# Reading a binder interface on a phosphoribosyltransferase domain protein

The target is a phosphoribosyltransferase domain protein from Pseudomonadota.

Target sequence: MFRHRLEAAESLARRLSHLKGQNPLILAIPRGGVPMGRRIADILEGELDVVLVRKLGAPGNPEFAIGAVGEGDRIWLEDTANRFGEAAINREIERQQALIAERRQRYTPVRAPIDPAERIVVVVDDGSATGATMTTALESLRPRGPARLIAALGVAPPETLARLERLADEVICPEAPAHFRAVGQFYADFEPVDDDEVIRLLGSQPG

Starting binder, the first parent: MKASAELRDDILYLRVGNFKFKFPLKSLIFNLPRRFFKKARFYRDKDIIIMTLPGRNGKTYTFTVDRKTGKAIEIKVE

Predicted complex (target, then binder):
Amino acid sequence: MFRHRLEAAESLARRLSHLKGQNPLILAIPRGGVPMGRRIADILEGELDVVLVRKLGAPGNPEFAIGAVGEGDRIWLEDTANRFGEAAINREIERQQALIAERRQRYTPVRAPIDPAERIVVVVDDGSATGATMTTALESLRPRGPARLIAALGVAPPETLARLERLADEVICPEAPAHFRAVGQFYADFEPVDDDEVIRLLGSQPG
Amino acid sequence: MKASAELRDDILYLRVGNFKFKFPLKSLIFNLPRRFFKKARFYRDKDIIIMTLPGRNGKTYTFTVDRKTGKAIEIKVE
């Protein structure tokens, strides 16, 4: 149990103290990961940005994932997408890409996204029941050539952590409860994070 | 076992042993002989394409292709 996200962030930073002075790139999963990422980046003397990914839902059944998109022209497809028409898949890709571009423009309107190539990358989230967003983020980053890819979460169930260990070079998670209903259950204070706070925390003036 | 990959005219051509595949990038349709292959995964960005073909023989074939040259950067068999 954490009092708030910053307590979790400090716990993660202690476990990552070997990165201090190596200019790690902290990539926060918005929105809840951003306050944590800011704190971790400050402690480790690294840089902060967001990682923006969206799942591709099946036409007519958005809960059924057929792939994912990331920033730029980054697209994943599972062959379950074969069950749907090309035009429908392309419309879903375009829709999700537009949402990503809008979010990037809102969050960092003047500076470019920070390139993860050759960086020690730490992907941060406040927690995850299934690891779906963290999985997508890690998979989006691996082809971009980070020197090291680390997953950091405040809380996640053990089976989720086991899956993430196959995707990242290292997984750090202070709380691994067997019984997991919602992320907020593990934080005494779990106030929503809005876009204005994200913009401010990204150091939003200089790029 | 023979494995190769090439991108020509927005069509990804793959070879795994005696199997030859054509994947037009615009359609993104994966017609796999399911007796021999499990579910494929496809990734692309502006610079590269990665195709992962898990074989039912326990081997997974991963093809990384440079989109500018159309040539395979890496072919892994695990």
């Amino acid at each position: 149990m954490f009092r708030h996200r910053l307590e979790a962030a400090e716990s993660l930073a202690r476990r990552l103290s070997h990165l201090k002075g190596q200019n790690p790139l902290i990539l926060a999963i918005p929105r809840g990961g951003v306050p944590m990422g800011r704190r971790i980046a400050d402690i480790l003397e690294g840089e902060l940005d967001v990682v923006l990914v969206r799942k591709l839902g099946a036409p007519g059944n958005p809960e059924f994932a057929i792939g994912a998109v990331g920033e730029g022209d980054r697209i994943w497809l599972e062959d379950t997408a074969n069950r749907f028409g090309e035009a429908a898949i392309n419309r879903e890709i375009e829709r999700q890409q537009a949402l990503i571009a809008e979010r990037r423009q809102r969050y960092t309107p003047v500076r470019a996204p920070i390139d993860p190539a050759e960086r020690i990358v730490v992907v941060v989230d406040d927690g995850s029941a299934t690891g779906a967003t963290m999985t997508t983020a890690l998979e989006s980053l691996r082809p971009r050539g980070p020197a090291r890819l680390i997953a950091a979460l405040g809380v996640a169930p053990p089976e989720t952590l086991a899956r993430l260990e196959r995707l990242a070079d290292e997984v750090i998670c202070p709380e691994a409860p067997a019984h997991f209903r919602a992320v907020g259950q593990f934080y005494a204070d779990f106030e929503p994070v809005d876009d204005d706070e994200v913009i401010r925390l990204l150091g939003s003036q200089p790029g | 076992m023979k494995a190769s990959a090439e991108l020509r005219d927005d069509i990804l051509y793959l070879r795994v042993g005696n199997f030859k595949f054509k994947f037009p990038l615009k359609s993104l349709i994966f017609n796999l002989p399911r007796r021999f292959f499990k579910k494929a995964r496809f990734y692309r960005d502006k610079d590269i394409i990665i195709m992962t073909l898990p074989g039912r023989n326990g081997k997974t074939y991963t093809f990384t292709v440079d989109r500018k040259t159309g040539k395979a950067i890496e072919i892994k068999v695990e």

Every effect described here, like every structure, is computed by a prediction model rather than measured in a laboratory.

## Strand 4 and the loop before it

Q: In the parent, the binder's Phe30 sits in a loop, against the target's Leu77, Asp79 and Asn82, and its backbone hydrogen-bonds to Asn82. The binder's Arg41, on strand 4, forms salt bridges with the target's Glu78 and Glu139. Would swapping the parent for the F30L and R41H variant be predicted to improve our hit against the target?

A: No, the prediction is a setback, and the parent stays. Leu30 keeps only the backbone hydrogen bond. His41 hydrogen-bonds to Glu78 and rests on Trp76, but both salt bridges are gone. A likely reason is weaker charge pairing, since histidine is shorter than arginine and often neutral, though the lost Phe30 contacts may matter as much.

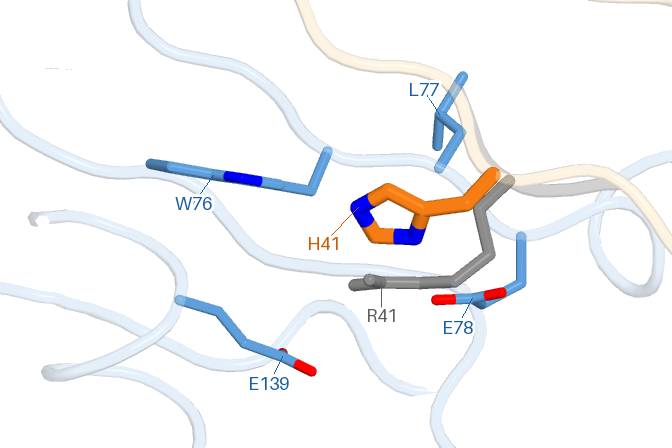
Close-up of the R41H edit, with the old side chain in gray, the new one in orange and the target's Trp76, Leu77, Glu78 and Glu139 in blue. In every panel, a dashed line is a polar contact in that particular model; the discussion ignores those that don't recur across predictions.

Q: The binder's Phe19, on strand 3, has no lasting contact with the target. Its Phe42, on strand 4, pairs backbone to backbone with the target's Leu77 and covers that residue with its ring. Suppose someone swaps in F19K and F42I together. Is that predicted to be an upgrade for binding?

A: No, the prediction is more of a wash, and the parent stays. Lys19 still finds no partner, while Ile42 keeps both the backbone pairing and the contact with Leu77. The binder's Tyr43 also gains a hydrogen bond to the target's Arg74. Ile42 probably serves much as Phe42 does because both are greasy side chains beside a greasy leucine.

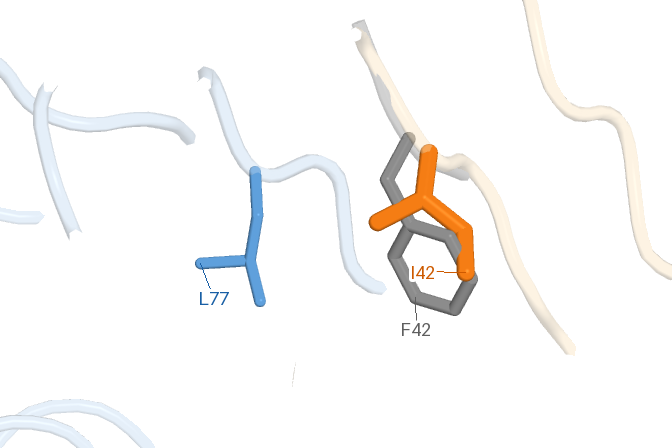
Close-up of the F42I edit beside the target's Leu77.

Q: Phe42 is again up for change, along with its neighbor Tyr43, which lies against the target's Arg74, Trp76 and Pro143. Please excuse the basic question, but what do F42M and Y43L do to predicted affinity for the target?

A: They reduce it, according to the model, and the parent stays. Neither Met42 nor Leu43 is placed with confidence, so their new contacts can't be read. One plausible factor is the loss of two aromatic rings at once, but this step cannot say which edit does the harm.

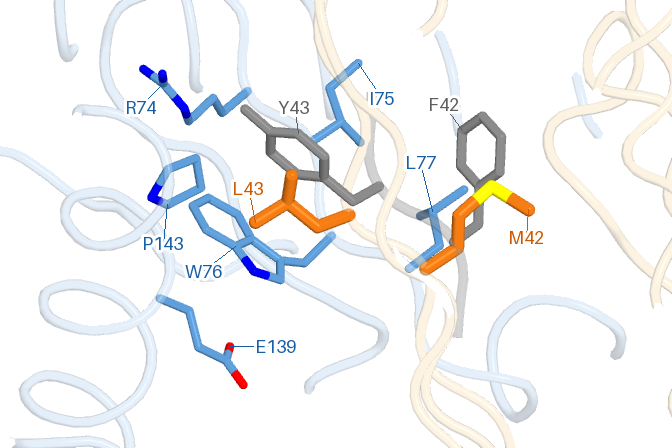
Close-up of the Y43L and F42M edits, with the target's Arg74, Ile75, Trp76, Leu77, Glu139 and Pro143.

Q: F42I returns, this time with R44L. The binder's Arg44, also on strand 4, pairs through its backbone with the target's Ile75 and lays its side chain on it. Following F42I and R44L, how does the binder compare with the parent in its predicted binding to the target?

A: It is predicted to bind better than the parent, so both edits carry forward: the new parent has Ile42 and Leu44. The backbone pairings with Leu77 and Ile75 survive, although Leu44 no longer rests on Ile75. Elsewhere, Phe30 reaches Glu78, Arg41 reaches Trp76, and Tyr43 hydrogen-bonds to Arg74. That last bond also appears in both earlier steps where Tyr43 was kept, without a gain, so it is unlikely to be the whole story. The contacts do not settle how the credit divides.

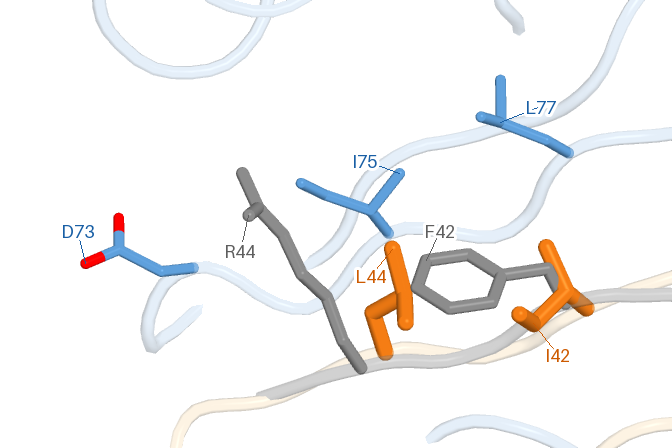
Close-up of the F42I and R44L edits, with the target's Asp73, Ile75 and Leu77.

Q: In the new parent, Arg41 touches the target's Trp76 and Glu78 and forms salt bridges with Glu78 and Glu139. Tyr43 hydrogen-bonds to Arg74 and lies against Arg74, Trp76 and Pro143. Would swapping the parent for the R41N and Y43V variant be predicted to improve our hit against the target?

A: No, the prediction is a large setback, and the parent stays. Asn41 still touches Glu78 but has no salt bridge, and Val43 loses both the hydrogen bond and Pro143. Asparagine carries no charge and valine has neither ring nor hydroxyl, so both edits probably cost something, in unknown shares.

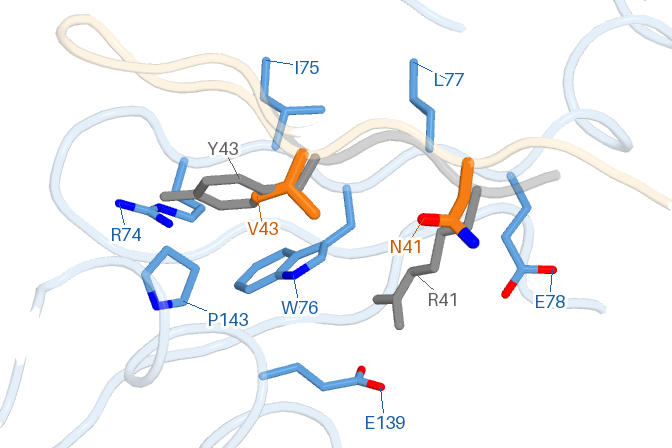
Close-up of the Y43V and R41N edits, with the target's Arg74, Ile75, Trp76, Leu77, Glu78, Glu139 and Pro143.

## The loop from Ser27 to Arg34

Q: The binder's Ser27 sits in the loop near the target's helix residue Glu86, and in the current parent it makes only slight contact there. Suppose someone swaps in S27V. Is that predicted to be an upgrade for binding?

A: No, the prediction is a severe downgrade, and the parent stays. Val27 has the same slight contact with Glu86. The losses are elsewhere: Phe30 comes away from Leu77, and the binder's Arg34 loses its salt bridge with the target's Asp79. Losing a charge pair may explain part of the drop, but the contacts do not show why valine disturbs it.

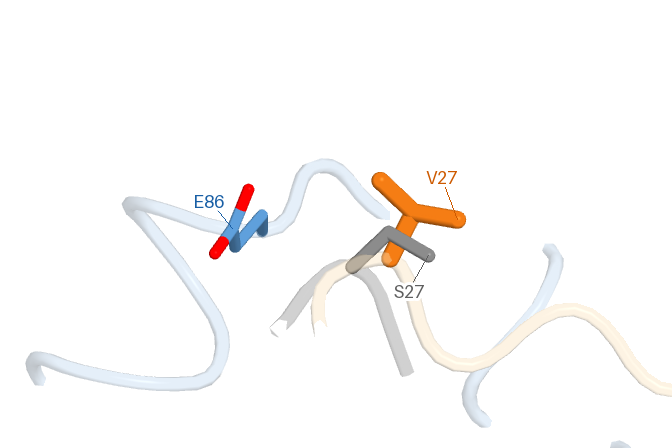
Close-up of the S27V edit near the target's Glu86.

Q: Now Ser27 changes together with Arg34, whose positive charge pairs with the target's Asp79 from the same loop. Please excuse another basic question, but what do S27H and R34M do to predicted affinity for the target?

A: They reduce it, in the model's view, and the parent stays. His27 gains a hydrogen bond to Glu86, whereas Met34 has only a glancing contact with Asp79. The new bond apparently does not make up for the loss, perhaps because uncharged methionine cannot form a salt bridge with aspartate.

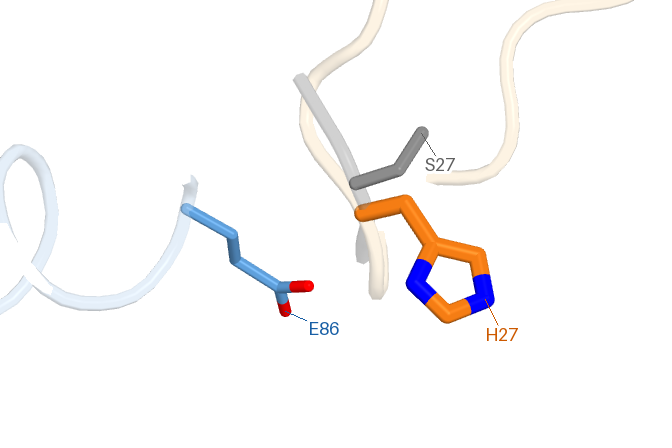
Close-up of the S27H edit near the target's Glu86.

## The face of strand 4

Q: Tyr43 is now changed alone. It still has its hydrogen bond to the target's Arg74 and its contacts with Arg74, Trp76 and Pro143. Following Y43I, how does the binder compare with the parent in its predicted binding to the target?

A: It is predicted to bind far worse than the parent, which stays. Ile43 keeps only Trp76. Phe30 also loses Glu78 and Asp79, and Ile42 loses its side-chain contact with Leu77. Here the drop belongs to a single edit, and the likely reason is that isoleucine, though greasy, lacks tyrosine's ring and hydroxyl.

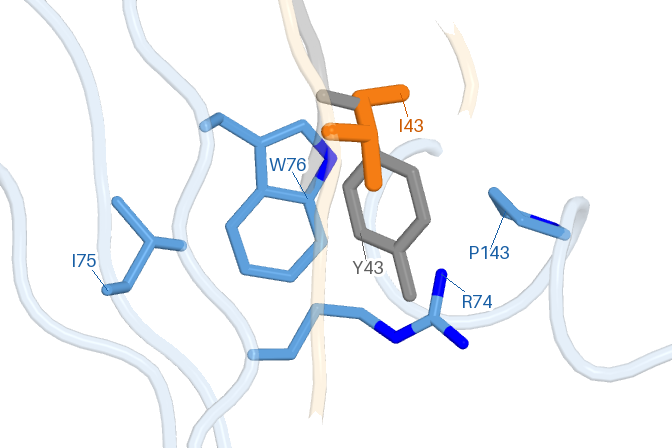
Close-up of the Y43I edit, with the target's Arg74, Ile75, Trp76 and Pro143.

Q: Ile42 pairs with the target's Leu77 through its backbone and covers it with its side chain. The binder's Ala72, in a distant loop, has no lasting contact with the target. Would swapping the parent for the I42Y and A72V variant be predicted to improve our hit against the target?

A: No, a setback is predicted, and the parent stays. Tyr42 keeps both contacts with Leu77, and Val72 still touches nothing, but Phe30 loses Leu77 and Glu78. Tyrosine's polar hydroxyl may suit this greasy spot poorly. The ring alone is a weaker suspect, since phenylalanine held the same place in the starting design.

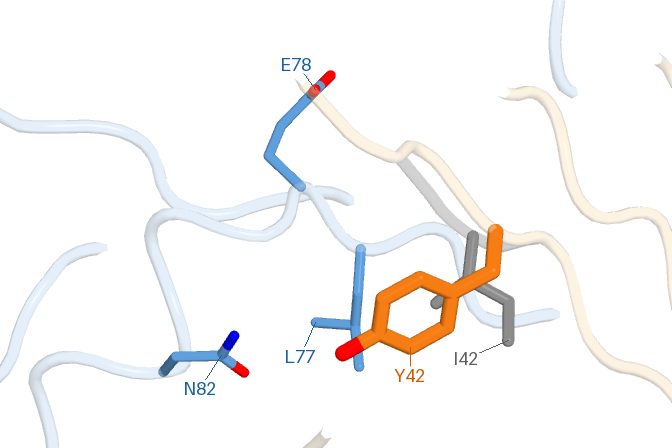
Close-up of the I42Y edit, with the target's Leu77, Glu78 and Asn82.

Q: Next, two neighbors shrink together: Ile42, over Leu77, and Tyr43, against Arg74, Trp76 and Pro143. Suppose someone swaps in I42V and Y43S. Is that predicted to be an upgrade for binding?

A: No, a severe downgrade is predicted, and the parent stays. Val42 keeps the backbone pairing but loses its side-chain contact with Leu77. Ser43 touches and hydrogen-bonds to Trp76, and loses Arg74 and Pro143. Phe30 also lets go of Glu78 and Asn82. Smaller side chains probably leave less surface covered, though the two effects cannot be separated.

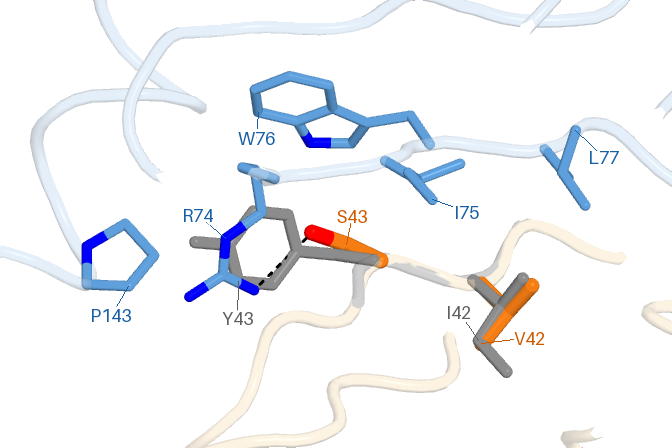
Close-up of the Y43S and I42V edits, with the target's Arg74, Ile75, Trp76, Leu77 and Pro143.

Q: Ser27, in slight contact with Glu86, and Leu44, paired through its backbone with Ile75, both become tyrosine. What do S27Y and L44Y do to predicted affinity for the target?

A: They reduce it sharply, by the model's reckoning, and the parent stays. This is surprising, because much is gained: Tyr27 touches and hydrogen-bonds to Glu86, Tyr44 covers Ile75, the binder's Lys26 forms a salt bridge with Glu86, and its Ile29 meets Leu77 and Asn82. Against that, Leu28 and Phe30 both lose Leu77, and Phe30 loses Glu78. Two bulky residues may shift the loop off its greasy contacts, but that is a guess.

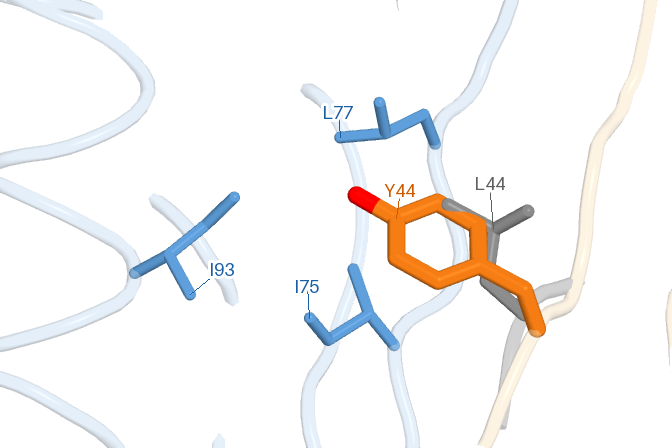
Close-up of the L44Y edit, with the target's Ile75, Leu77 and Ile93.

Q: The binder's Ala40, early in strand 4, makes two kinds of backbone hydrogen bond with the target's Asp79. Following A40L, how does the binder compare with the parent in its predicted binding to the target?

A: It is predicted to bind far worse than the parent, which stays. Leu40 keeps the mutual backbone pairing but loses the other hydrogen bond, and Ile42 loses its side-chain contact with Leu77. Leucine is much larger than alanine, so it may simply not fit where the strand runs close to Asp79.

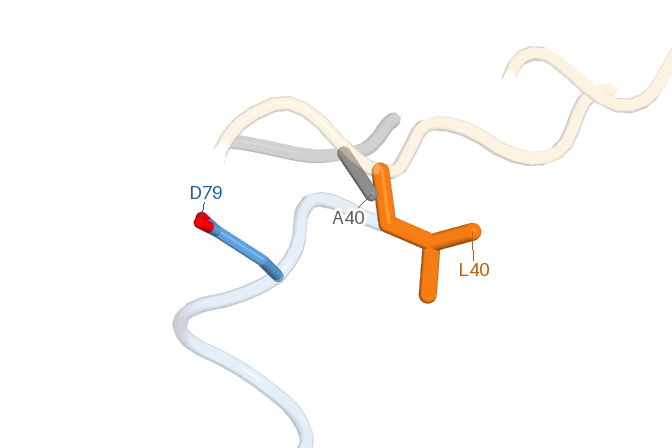
Close-up of the A40L edit beside the target's Asp79.

## The end of strand 4 and the strands behind

Q: The binder's Asp45, just past strand 4, touches the target's Arg74 and forms a salt bridge with it. Would swapping the parent for the D45Q variant be predicted to improve our hit against the target?

A: No, a large setback is predicted, and the parent stays. Gln45 is not placed with confidence, so any new contact is uncertain. Glutamine is polar but uncharged, so it cannot replace the salt bridge, which is the likely reason.

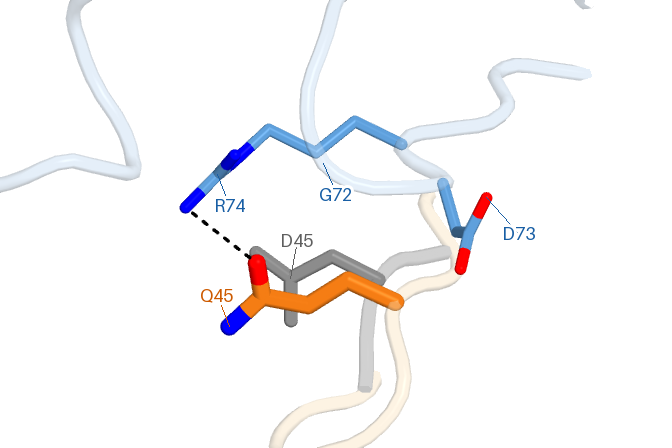
Close-up of the D45Q edit, with the target's Gly72, Asp73 and Arg74.

Q: I42Y returns with a different companion, K20E. The binder's Lys20, on strand 3, has no lasting contact with the target, while Ile42 still covers Leu77. Suppose someone swaps in both. Is that predicted to be an upgrade for binding?

A: No, a severe downgrade is predicted, and the parent stays. Glu20 touches nothing, and Tyr42 again keeps its contacts with Leu77, yet Phe30 loses Leu77, Glu78 and Asn82. The tyrosine hydroxyl is again a reasonable suspect, but the share due to the charge reversal at position 20 is unknown.

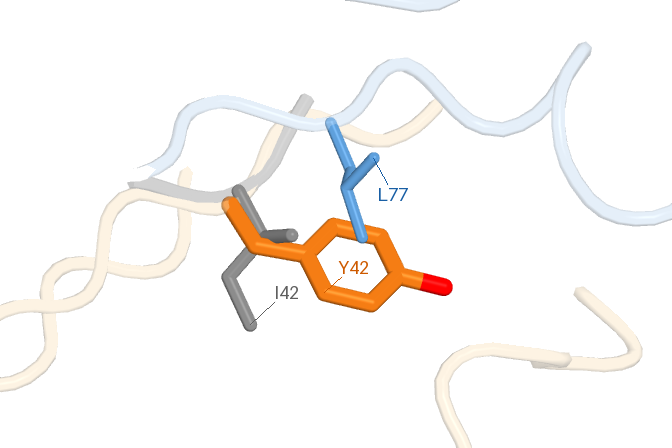
Close-up of the I42Y edit beside the target's Leu77.

Q: The binder's Pro54 lies on strand 5, away from the target, with no lasting contact. What does P54L do to predicted affinity for the target?

A: It raises it, the model suggests, so Leu54 joins the parent. Leu54 itself touches nothing on the target. Ala40 gains a side-chain contact with Asp79, while Arg41 loses Trp76. The contacts hardly explain the gain. Leucine generally suits a strand better than proline, so a steadier binder is one possibility.

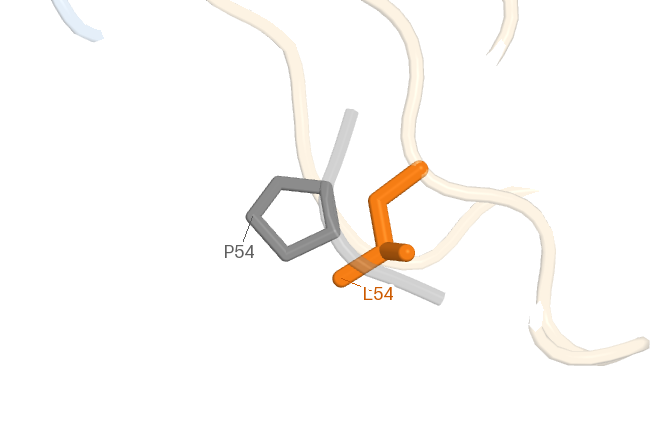
Close-up of the P54L edit, which has no target residue close enough to be drawn.

## The whole interface

The last parent is the best design overall. It carries F42I, R44L and P54L, and it is predicted to bind far better than the starting design.

Final binder: MKASAELRDDILYLRVGNFKFKFPLKSLIFNLPRRFFKKARIYLDKDIIIMTLLGRNGKTYTFTVDRKTGKAIEIKVE

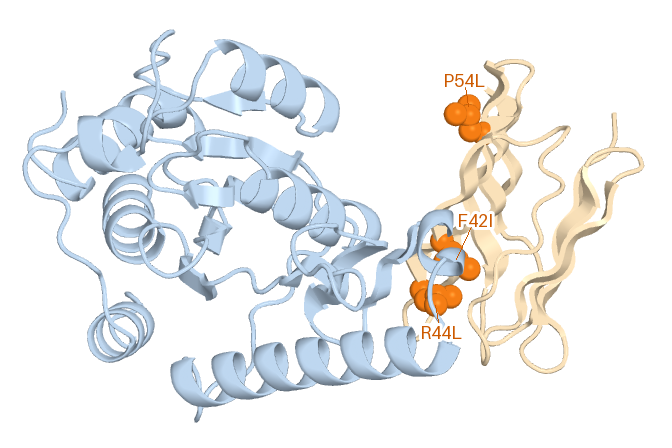
The whole final complex, with the target in pale blue, the binder in pale orange and the side chains that differ from the start shown as orange spheres.

## What this target wants from a binder

The predictions favor a binder strand laid along the target's strand from Arg74 to Leu77, with the neighboring loop reaching Asp79 and Asn82. Position 43 carries much of the weight. Tyrosine is favored there, and leucine, valine, isoleucine and serine all fare worse, though only isoleucine is tested alone.

Position 42 favors a greasy side chain over Leu77. Isoleucine serves well, while tyrosine does poorly in two different pairings. Position 40 favors small alanine, and position 45 favors a negative charge facing Arg74; both rest on single edits. Positive charges at 34 and 41, facing Asp79 and the glutamates, look worth keeping, but their losses always come with other edits.

Leucine at 44 belongs to a winning pair, so its own share is unproven. Serine at 27 is best left alone: valine fails there by itself, and histidine and tyrosine fail in pairs despite new bonds to Glu86. A gained contact is therefore no guarantee of a better prediction, and P54L shows that an edit away from the interface can still help.